# An antibody against a CRM domain-containing protein, swap by swap

An aspartate on a helix of the target, a CRM domain-containing protein, lay where both chains of an antibody Fv met the surface. The heavy chain (HC) paired with its negative charge, while the light chain (LC) reached its backbone.

Target sequence: MIKQANIQLGKNGITENFIKTLQDHFKNHGSVRISVLKSAGHDKSKVKEYTNEIIDKLGKRYTAKAIGFVIVIKKWRKNVR

Starting antibody: VH: QVQLVQSGAEVKKPGASVKVSCKASGYTFTNVYMHWVRQAPGQGLEWMGRIDVGMDYTKYAPRLQDRVTMTRDTSTSTVYMELSSLRSEDTAVYYCARGEGYYDNDLPYWGQGTTVTVSS VL: DVVMTQSPLSLPVTLGQPASISCKSSQSLLKFDGTIALNWFQQRPGQSPRRLIYEGSNRDSGVPDRFSGSGSGTDFTLKISRVEAEDVGVYYCMQEVGTISTFGQGTRLEIK

Every complex described here was modeled, and the binding outcomes were predicted from those models rather than measured. Numbering runs sequentially along each chain, without an antibody scheme, and residues lacking an HC or LC label belong to the target.

That aspartate, Asp56, began with a salt bridge to HC Arg50 and hydrogen bonds to HC Tyr33, HC Asn105 and LC Lys31. Among the antibody's binding loops, or CDRs, H2 followed the same helix toward Lys48, H3 reached Lys60 and the terminal Arg81, and L1 rested against Ile19 and Gln23. Each trial was built on, and compared with, the best design up to that point, called the parent sequence.

## The Asp56 helix and its flanks

Trial 1 swapped HC tyrosine 103 to phenylalanine, and the variant was expected to bind about as well as the parent sequence, which was retained. This CDR-H3 tyrosine had packed against Ile55 and hydrogen-bonded through its backbone to Arg81. Phenylalanine did likewise and added packing with Thr63, Ala64 and Arg81, while hydrogen bonds elsewhere were both gained and lost. The hydroxyl therefore appeared dispensable.

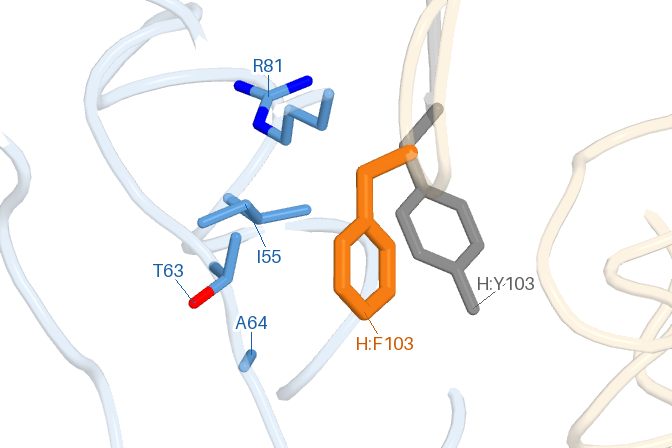
HC tyrosine 103 (old side chain, gray) to phenylalanine (new, orange), with target Ile55, Thr63, Ala64 and Arg81 in blue. Only one of the repeated predictions is pictured each time, with dashes for its possible hydrogen bonds; only those that persist from model to model count as bonds in the text.

Trial 2 combined HC tyrosine 33 to asparagine with LC phenylalanine 32 to methionine, and a weaker binder was expected. The tyrosine, in CDR-H1, had hydrogen-bonded to Asn52 and Asp56, and the phenylalanine, in CDR-L1, had lain against Ile19 and Gln23. Asparagine may have been too short to replace the tyrosine, but the variant could not be placed reliably, and neither swap was tested alone.

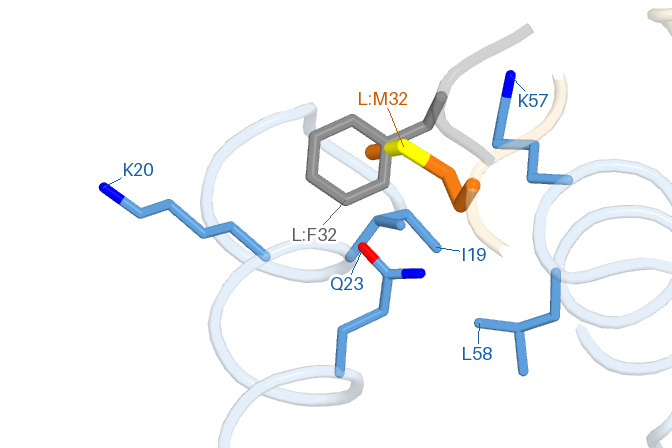
LC phenylalanine 32 to methionine, near target Ile19, Gln23 and Leu58.

In trial 3, HC methionine 55 to glutamate and LC aspartate 33 to leucine were together expected to make a weaker binder. The CDR-H2 methionine had packed against Lys48 and Thr51, and the CDR-L1 aspartate against Leu58. Glutamate beside a lysine and leucine beside a leucine looked complementary, but proximity does not guarantee a workable geometry. The model was too uncertain to show what happened at either site.

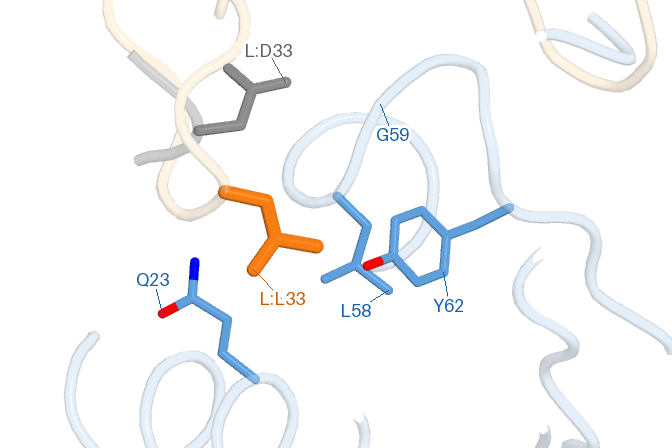
LC aspartate 33 to leucine, with target Gln23, Leu58, Gly59 and Tyr62.

HC tyrosine 103 to aspartate and LC phenylalanine 32 to threonine made up trial 4, which was expected to give a weaker binder. Small polar groups replaced the rings that had covered Ile55 and Ile19. Lost hydrophobic packing was a plausible cause, though no dependable complex emerged to confirm it.

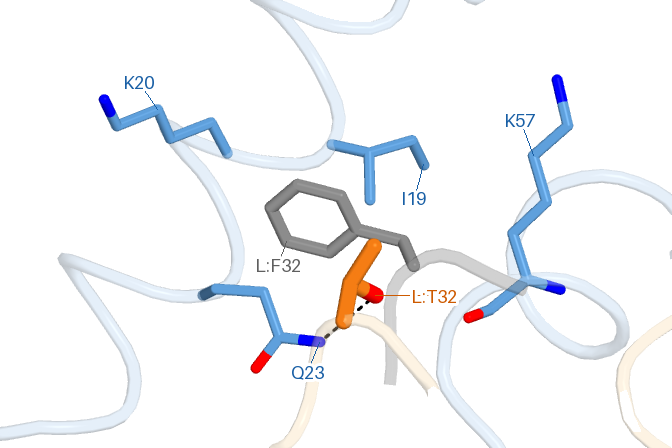
LC phenylalanine 32 to threonine, beside target Ile19, Lys20, Gln23 and Lys57.

Trial 5 changed LC threonine 99 to isoleucine, with essentially no change in expected binding. The CDR-L3 threonine had leaned on Glu53, whereas isoleucine only grazed Asp56, and LC Phe32 picked up contact with Lys57. A more hydrophobic group seemed to offer little beside these acidic residues, and the swap was not kept.

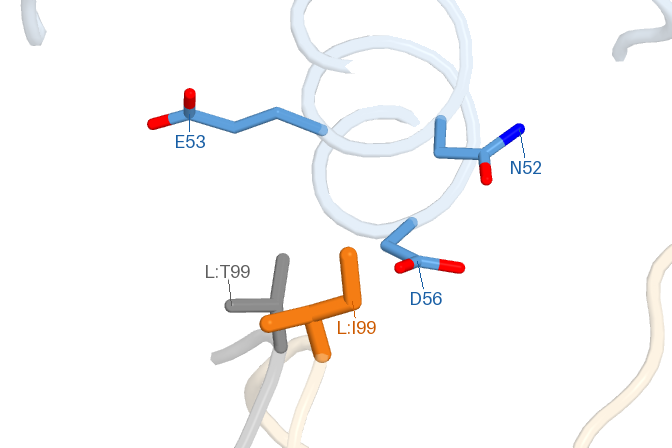
LC threonine 99 to isoleucine, with target Asn52, Glu53 and Asp56.

Trial 6 paired HC aspartate 106 to proline with LC phenylalanine 32 to tyrosine, and the result was expected to be a weaker binder. Proline could not maintain the aspartate's salt bridge to Lys60 and may have constrained CDR-H3, while tyrosine added a hydroxyl to the ring that had faced Ile19. With the new arrangement unresolved, either swap could have been responsible.

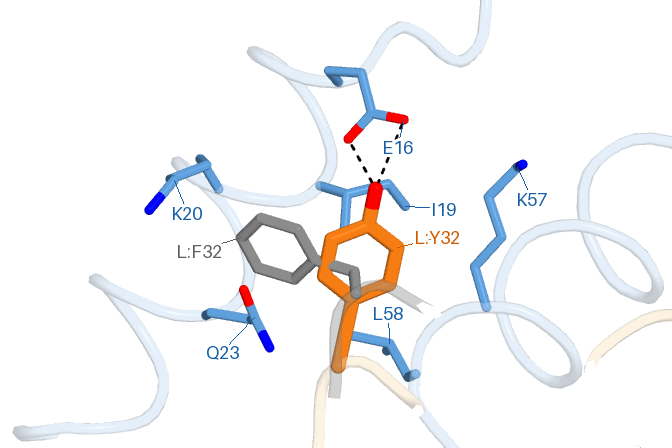
LC phenylalanine 32 to tyrosine, near target Glu16, Ile19, Gln23 and Leu58.

For trial 7, the swaps were HC tyrosine 33 to leucine and HC tyrosine 102 to tryptophan, and the expectation was a weaker binder. Leucine had no hydroxyl to offer Asn52 or Asp56. Tryptophan enlarged a CDR-H3 residue that had packed against Arg81. Missing hydrogen bonds and crowding were both possible explanations, as the model settled on no trustworthy placement.

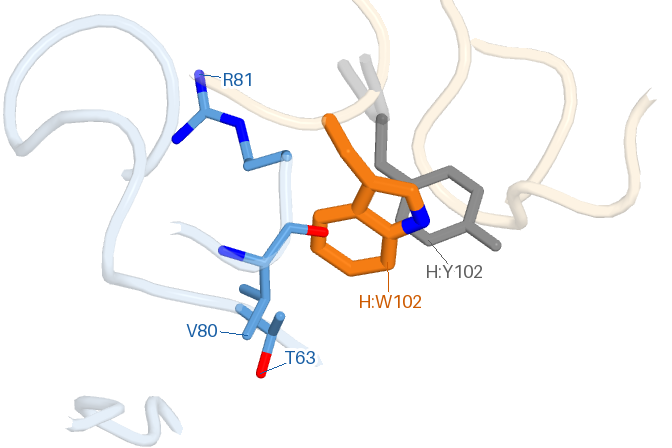
HC tyrosine 102 to tryptophan, laid onto the earlier design's pose, with target Thr63, Val80 and Arg81.

Trial 8 brought together HC arginine 50 to lysine and LC phenylalanine 32 to valine. The variant was expected to be a stronger binder and became the parent sequence. In CDR-H2, lysine preserved the salt bridge to Asp56. Valine gave up Ile19 but packed against Gln23 and Leu58, and its backbone hydrogen-bonded to Gln23. Elsewhere, HC Tyr33 gained packing with Asp56, and HC Asp52 and HC Tyr57 with Asn52, although HC Tyr57 lost its hydrogen bond to Glu49. The smaller side chains may have let the antibody settle against the helix, but the credit belonged to the pair.

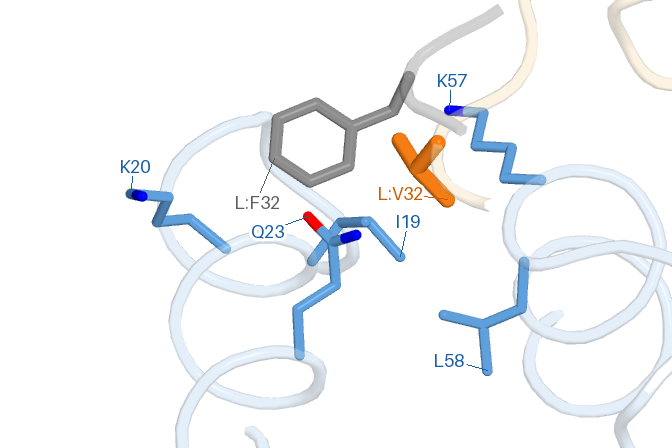
LC phenylalanine 32 to valine, with target Ile19, Gln23 and Leu58.

## Asp56 and the Lys60 loop

Trial 9 introduced HC aspartate 104 to proline and LC glutamate 96 to leucine, and a far weaker binder was expected. In the parent sequence, the CDR-H3 aspartate now only brushed Lys60, and the CDR-L3 glutamate had no lasting target contact, so lost contacts did not explain the drop. Proline might have distorted its loop, but the variant's structure remained uncertain.

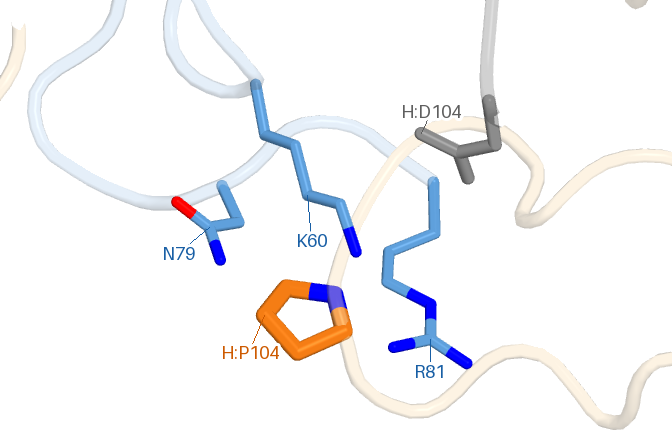
HC aspartate 104 to proline, superimposed on the earlier design's pose, with target Lys60, Asn79 and Arg81.

With HC tyrosine 33 to tryptophan and HC lysine 50 to leucine, the trial 10 variant was expected to be a much weaker binder. Both original side chains had engaged Asp56. Leucine removed a countercharge, and tryptophan replaced the hydroxyl-bearing ring with a bulkier one. No reliable complex was obtained, but covering a carboxylate while removing its polar partners is generally costly and may have been so here.

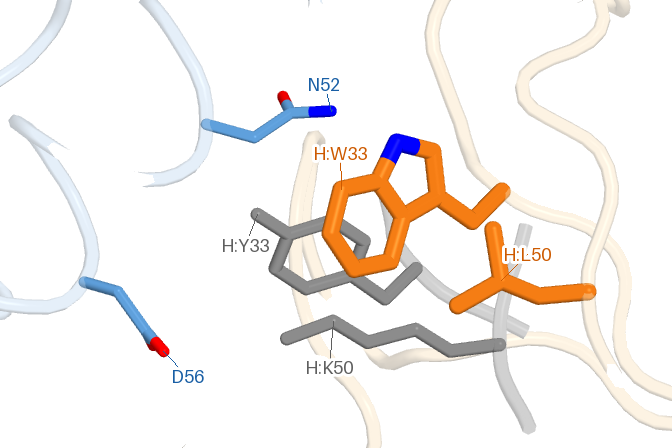
HC tyrosine 33 to tryptophan and HC lysine 50 to leucine, with target Asn52 and Asp56.

Trial 11 made a single swap, HC asparagine 105 to aspartate, which was expected to produce a far weaker binder. The CDR-H3 asparagine had hydrogen-bonded to Asp56. Aspartate has nearly the same shape, but carries a negative charge and lacks the amide's hydrogen-bond donor. Repulsion in place of a hydrogen bond was the natural inference, although the new contacts could not be established.

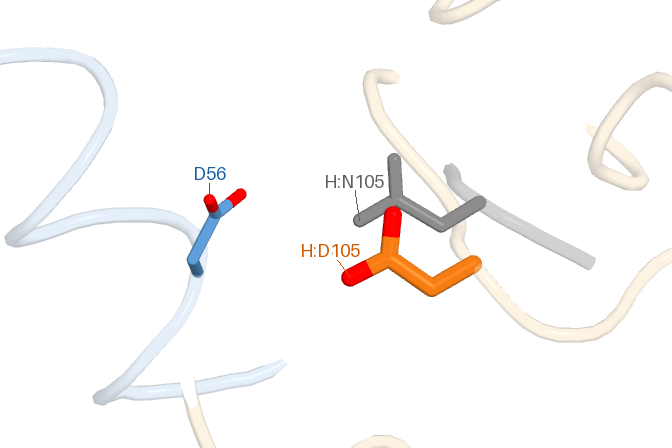
HC asparagine 105 to aspartate, beside target Asp56.

In trial 12, LC lysine 31 to histidine gave what was expected to be a weaker binder. The CDR-L1 lysine had hydrogen-bonded to the backbone of Asp56, whereas histidine rested against Gly59, perhaps because it lacked the reach. HC Asp104 regained a salt bridge to Lys60 and LC Glu55 formed a hydrogen bond to Asn79, but these apparently did not compensate.

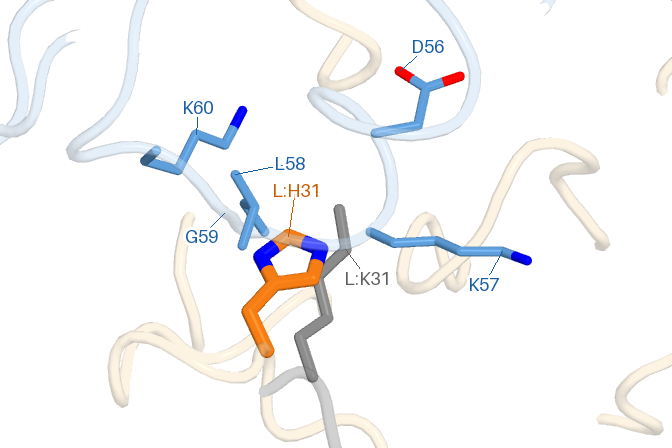
LC lysine 31 to histidine, with the target stretch from Asp56 to Lys60.

Trial 13 joined HC tyrosine 33 to tryptophan with HC glutamate 100 to leucine, and a much weaker binder was expected. The CDR-H3 glutamate had made no persistent target contact, and the variant's position was poorly defined. Suspicion again fell on losing the tyrosine's hydrogen bonds to Asn52 and Asp56, though the glutamate could have mattered by supporting its own loop.

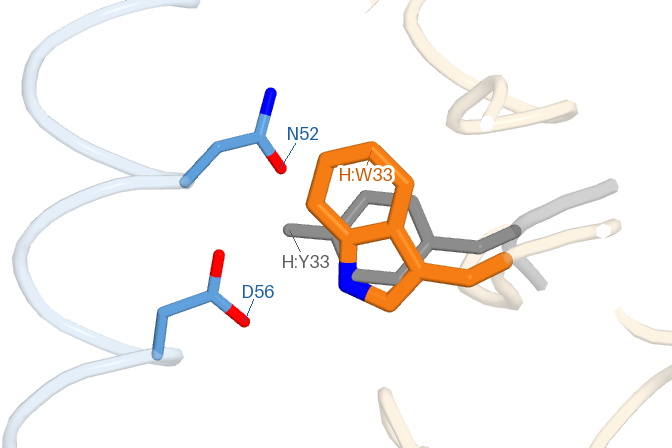
HC tyrosine 33 to tryptophan, near target Asn52 and Asp56.

Trial 14 changed HC aspartate 104 to serine. This variant was expected to be a stronger binder, and the swap was carried forward. A glancing contact with Lys60 became an equally faint one with Arg81. Meanwhile, HC Asp52 lost its packing with Asn52, and the backbones of HC Met55 and LC Val32 lost hydrogen bonds to Lys48 and Gln23. The contacts thus did not account for the gain. A small neutral residue may simply have suited this acid-rich CDR better.

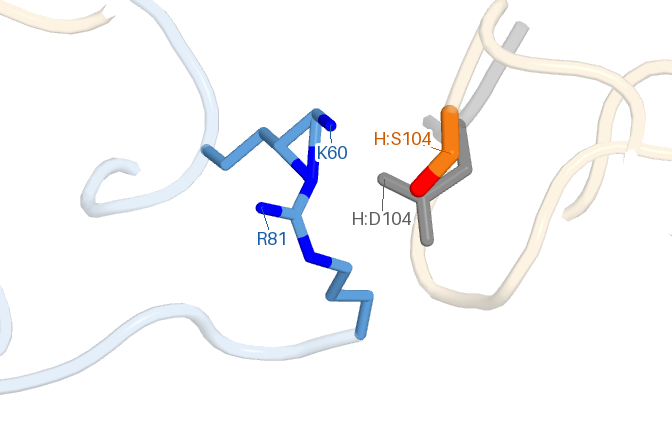
HC aspartate 104 to serine, with target Lys60 and Arg81.

## From the helix to the rim and the target's C terminus

Trial 15 combined HC lysine 50 to arginine with LC glutamate 96 to tyrosine. A stronger binder was expected, and both swaps entered the parent sequence. The restored arginine kept the salt bridge to Asp56, while the tyrosine made no stable contact where glutamate had skimmed Lys60. HC Met55 recovered its backbone hydrogen bond to Lys48, and HC Tyr102 gained a backbone-to-backbone bond with Val80. LC Val32 traded Leu58 for Ile19, HC Tyr57 left Asn52, and HC Asp106 lost its salt bridge to Lys60. The tyrosine may have acted indirectly by repositioning loops, but its effect could not be separated from the arginine's.

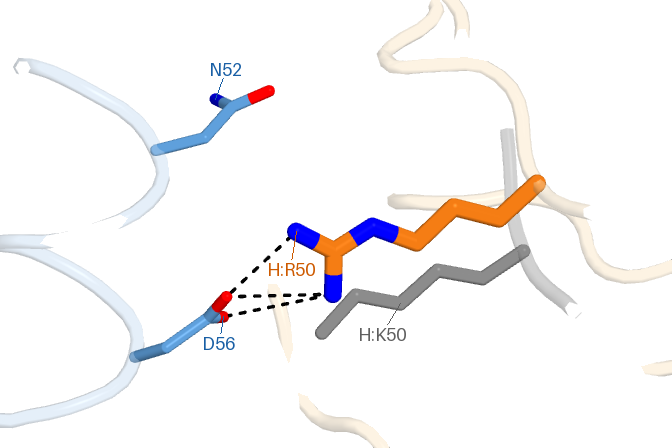
HC lysine 50 to arginine, with target Asn52 and Asp56.

LC leucine 30 to lysine, in trial 16, was expected to make neither a stronger nor a weaker binder, and leucine stayed. Neither side chain held a steady contact with the target, which probably explained why this CDR-L1 position tolerated a new charge.

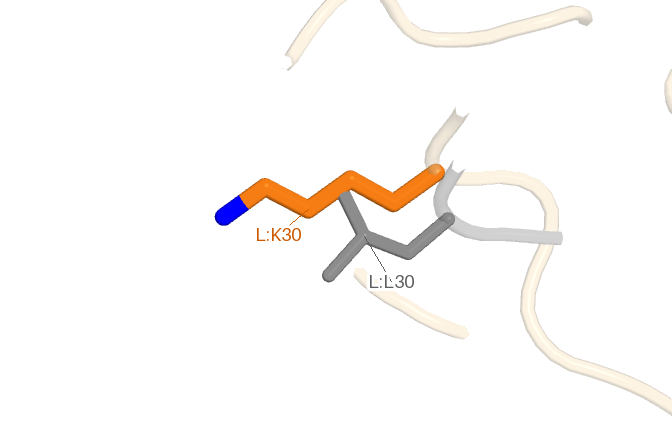
LC leucine 30 to lysine, with no target residue near enough to be drawn.

Trial 17 swapped HC tyrosine 102 to serine, and the variant was expected to be a far weaker binder. In the parent sequence, the tyrosine nestled among Ile55, Thr63, Val80 and Arg81 and hydrogen-bonded to the backbone of Ala64. Serine kept only the packing and backbone hydrogen bond with Arg81. HC Tyr103 gained contact with Arg81, but HC Tyr33 lost its hydrogen bond to Asn52. The large side chain seemed to span helix, strand and tail in a way serine could not.

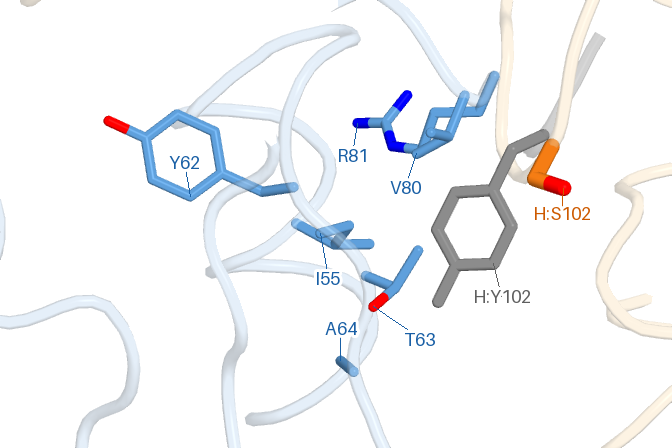
HC tyrosine 102 to serine, with target Ile55, Thr63, Ala64, Val80 and Arg81.

## The interface as a whole

The best design came from trial 15 and was expected to be a far stronger binder than the starting antibody. It carried HC aspartate 104 to serine, LC phenylalanine 32 to valine and LC glutamate 96 to tyrosine, with HC position 50 back at arginine.

Final antibody: VH: QVQLVQSGAEVKKPGASVKVSCKASGYTFTNVYMHWVRQAPGQGLEWMGRIDVGMDYTKYAPRLQDRVTMTRDTSTSTVYMELSSLRSEDTAVYYCARGEGYYSNDLPYWGQGTTVTVSS VL: DVVMTQSPLSLPVTLGQPASISCKSSQSLLKVDGTIALNWFQQRPGQSPRRLIYEGSNRDSGVPDRFSGSGSGTDFTLKISRVEAEDVGVYYCMQYVGTISTFGQGTRLEIK

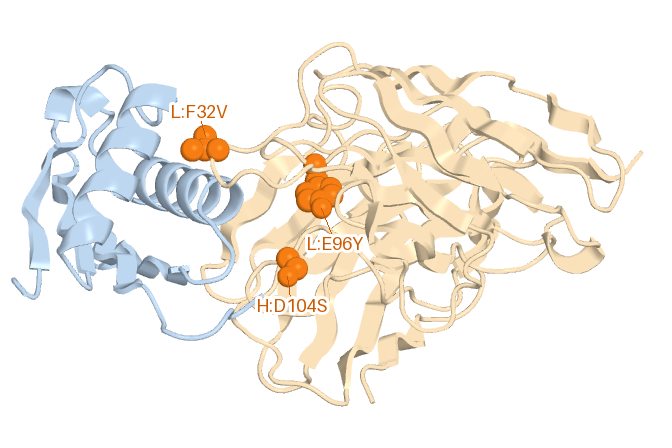
The final complex, with the target in pale blue, the antibody in pale orange and side chains that differ from the start as orange spheres.

The predictions favored surrounding Asp56 with positive charge and hydrogen-bond donors: arginine or lysine at HC 50, a neutral amide at HC 105 and a long lysine at LC 31. Tyrosine also appeared preferable at HC 33, though it was never replaced alone. Beside Ile55, they favored tyrosine at HC 102, reaching across to the strand and tail, and accepted either tyrosine or phenylalanine at HC 103. At the edges, serine was preferred to aspartate at HC 104, while LC Val32 and LC Tyr96 were supported only as parts of paired swaps.

The clearest things to avoid, by these predictions, were a negative charge at HC 105 facing Asp56 and a small side chain at HC 102. Variants that stripped Asp56 of its other polar partners or put proline into CDR-H3 also fared poorly, although each proline came with a second swap.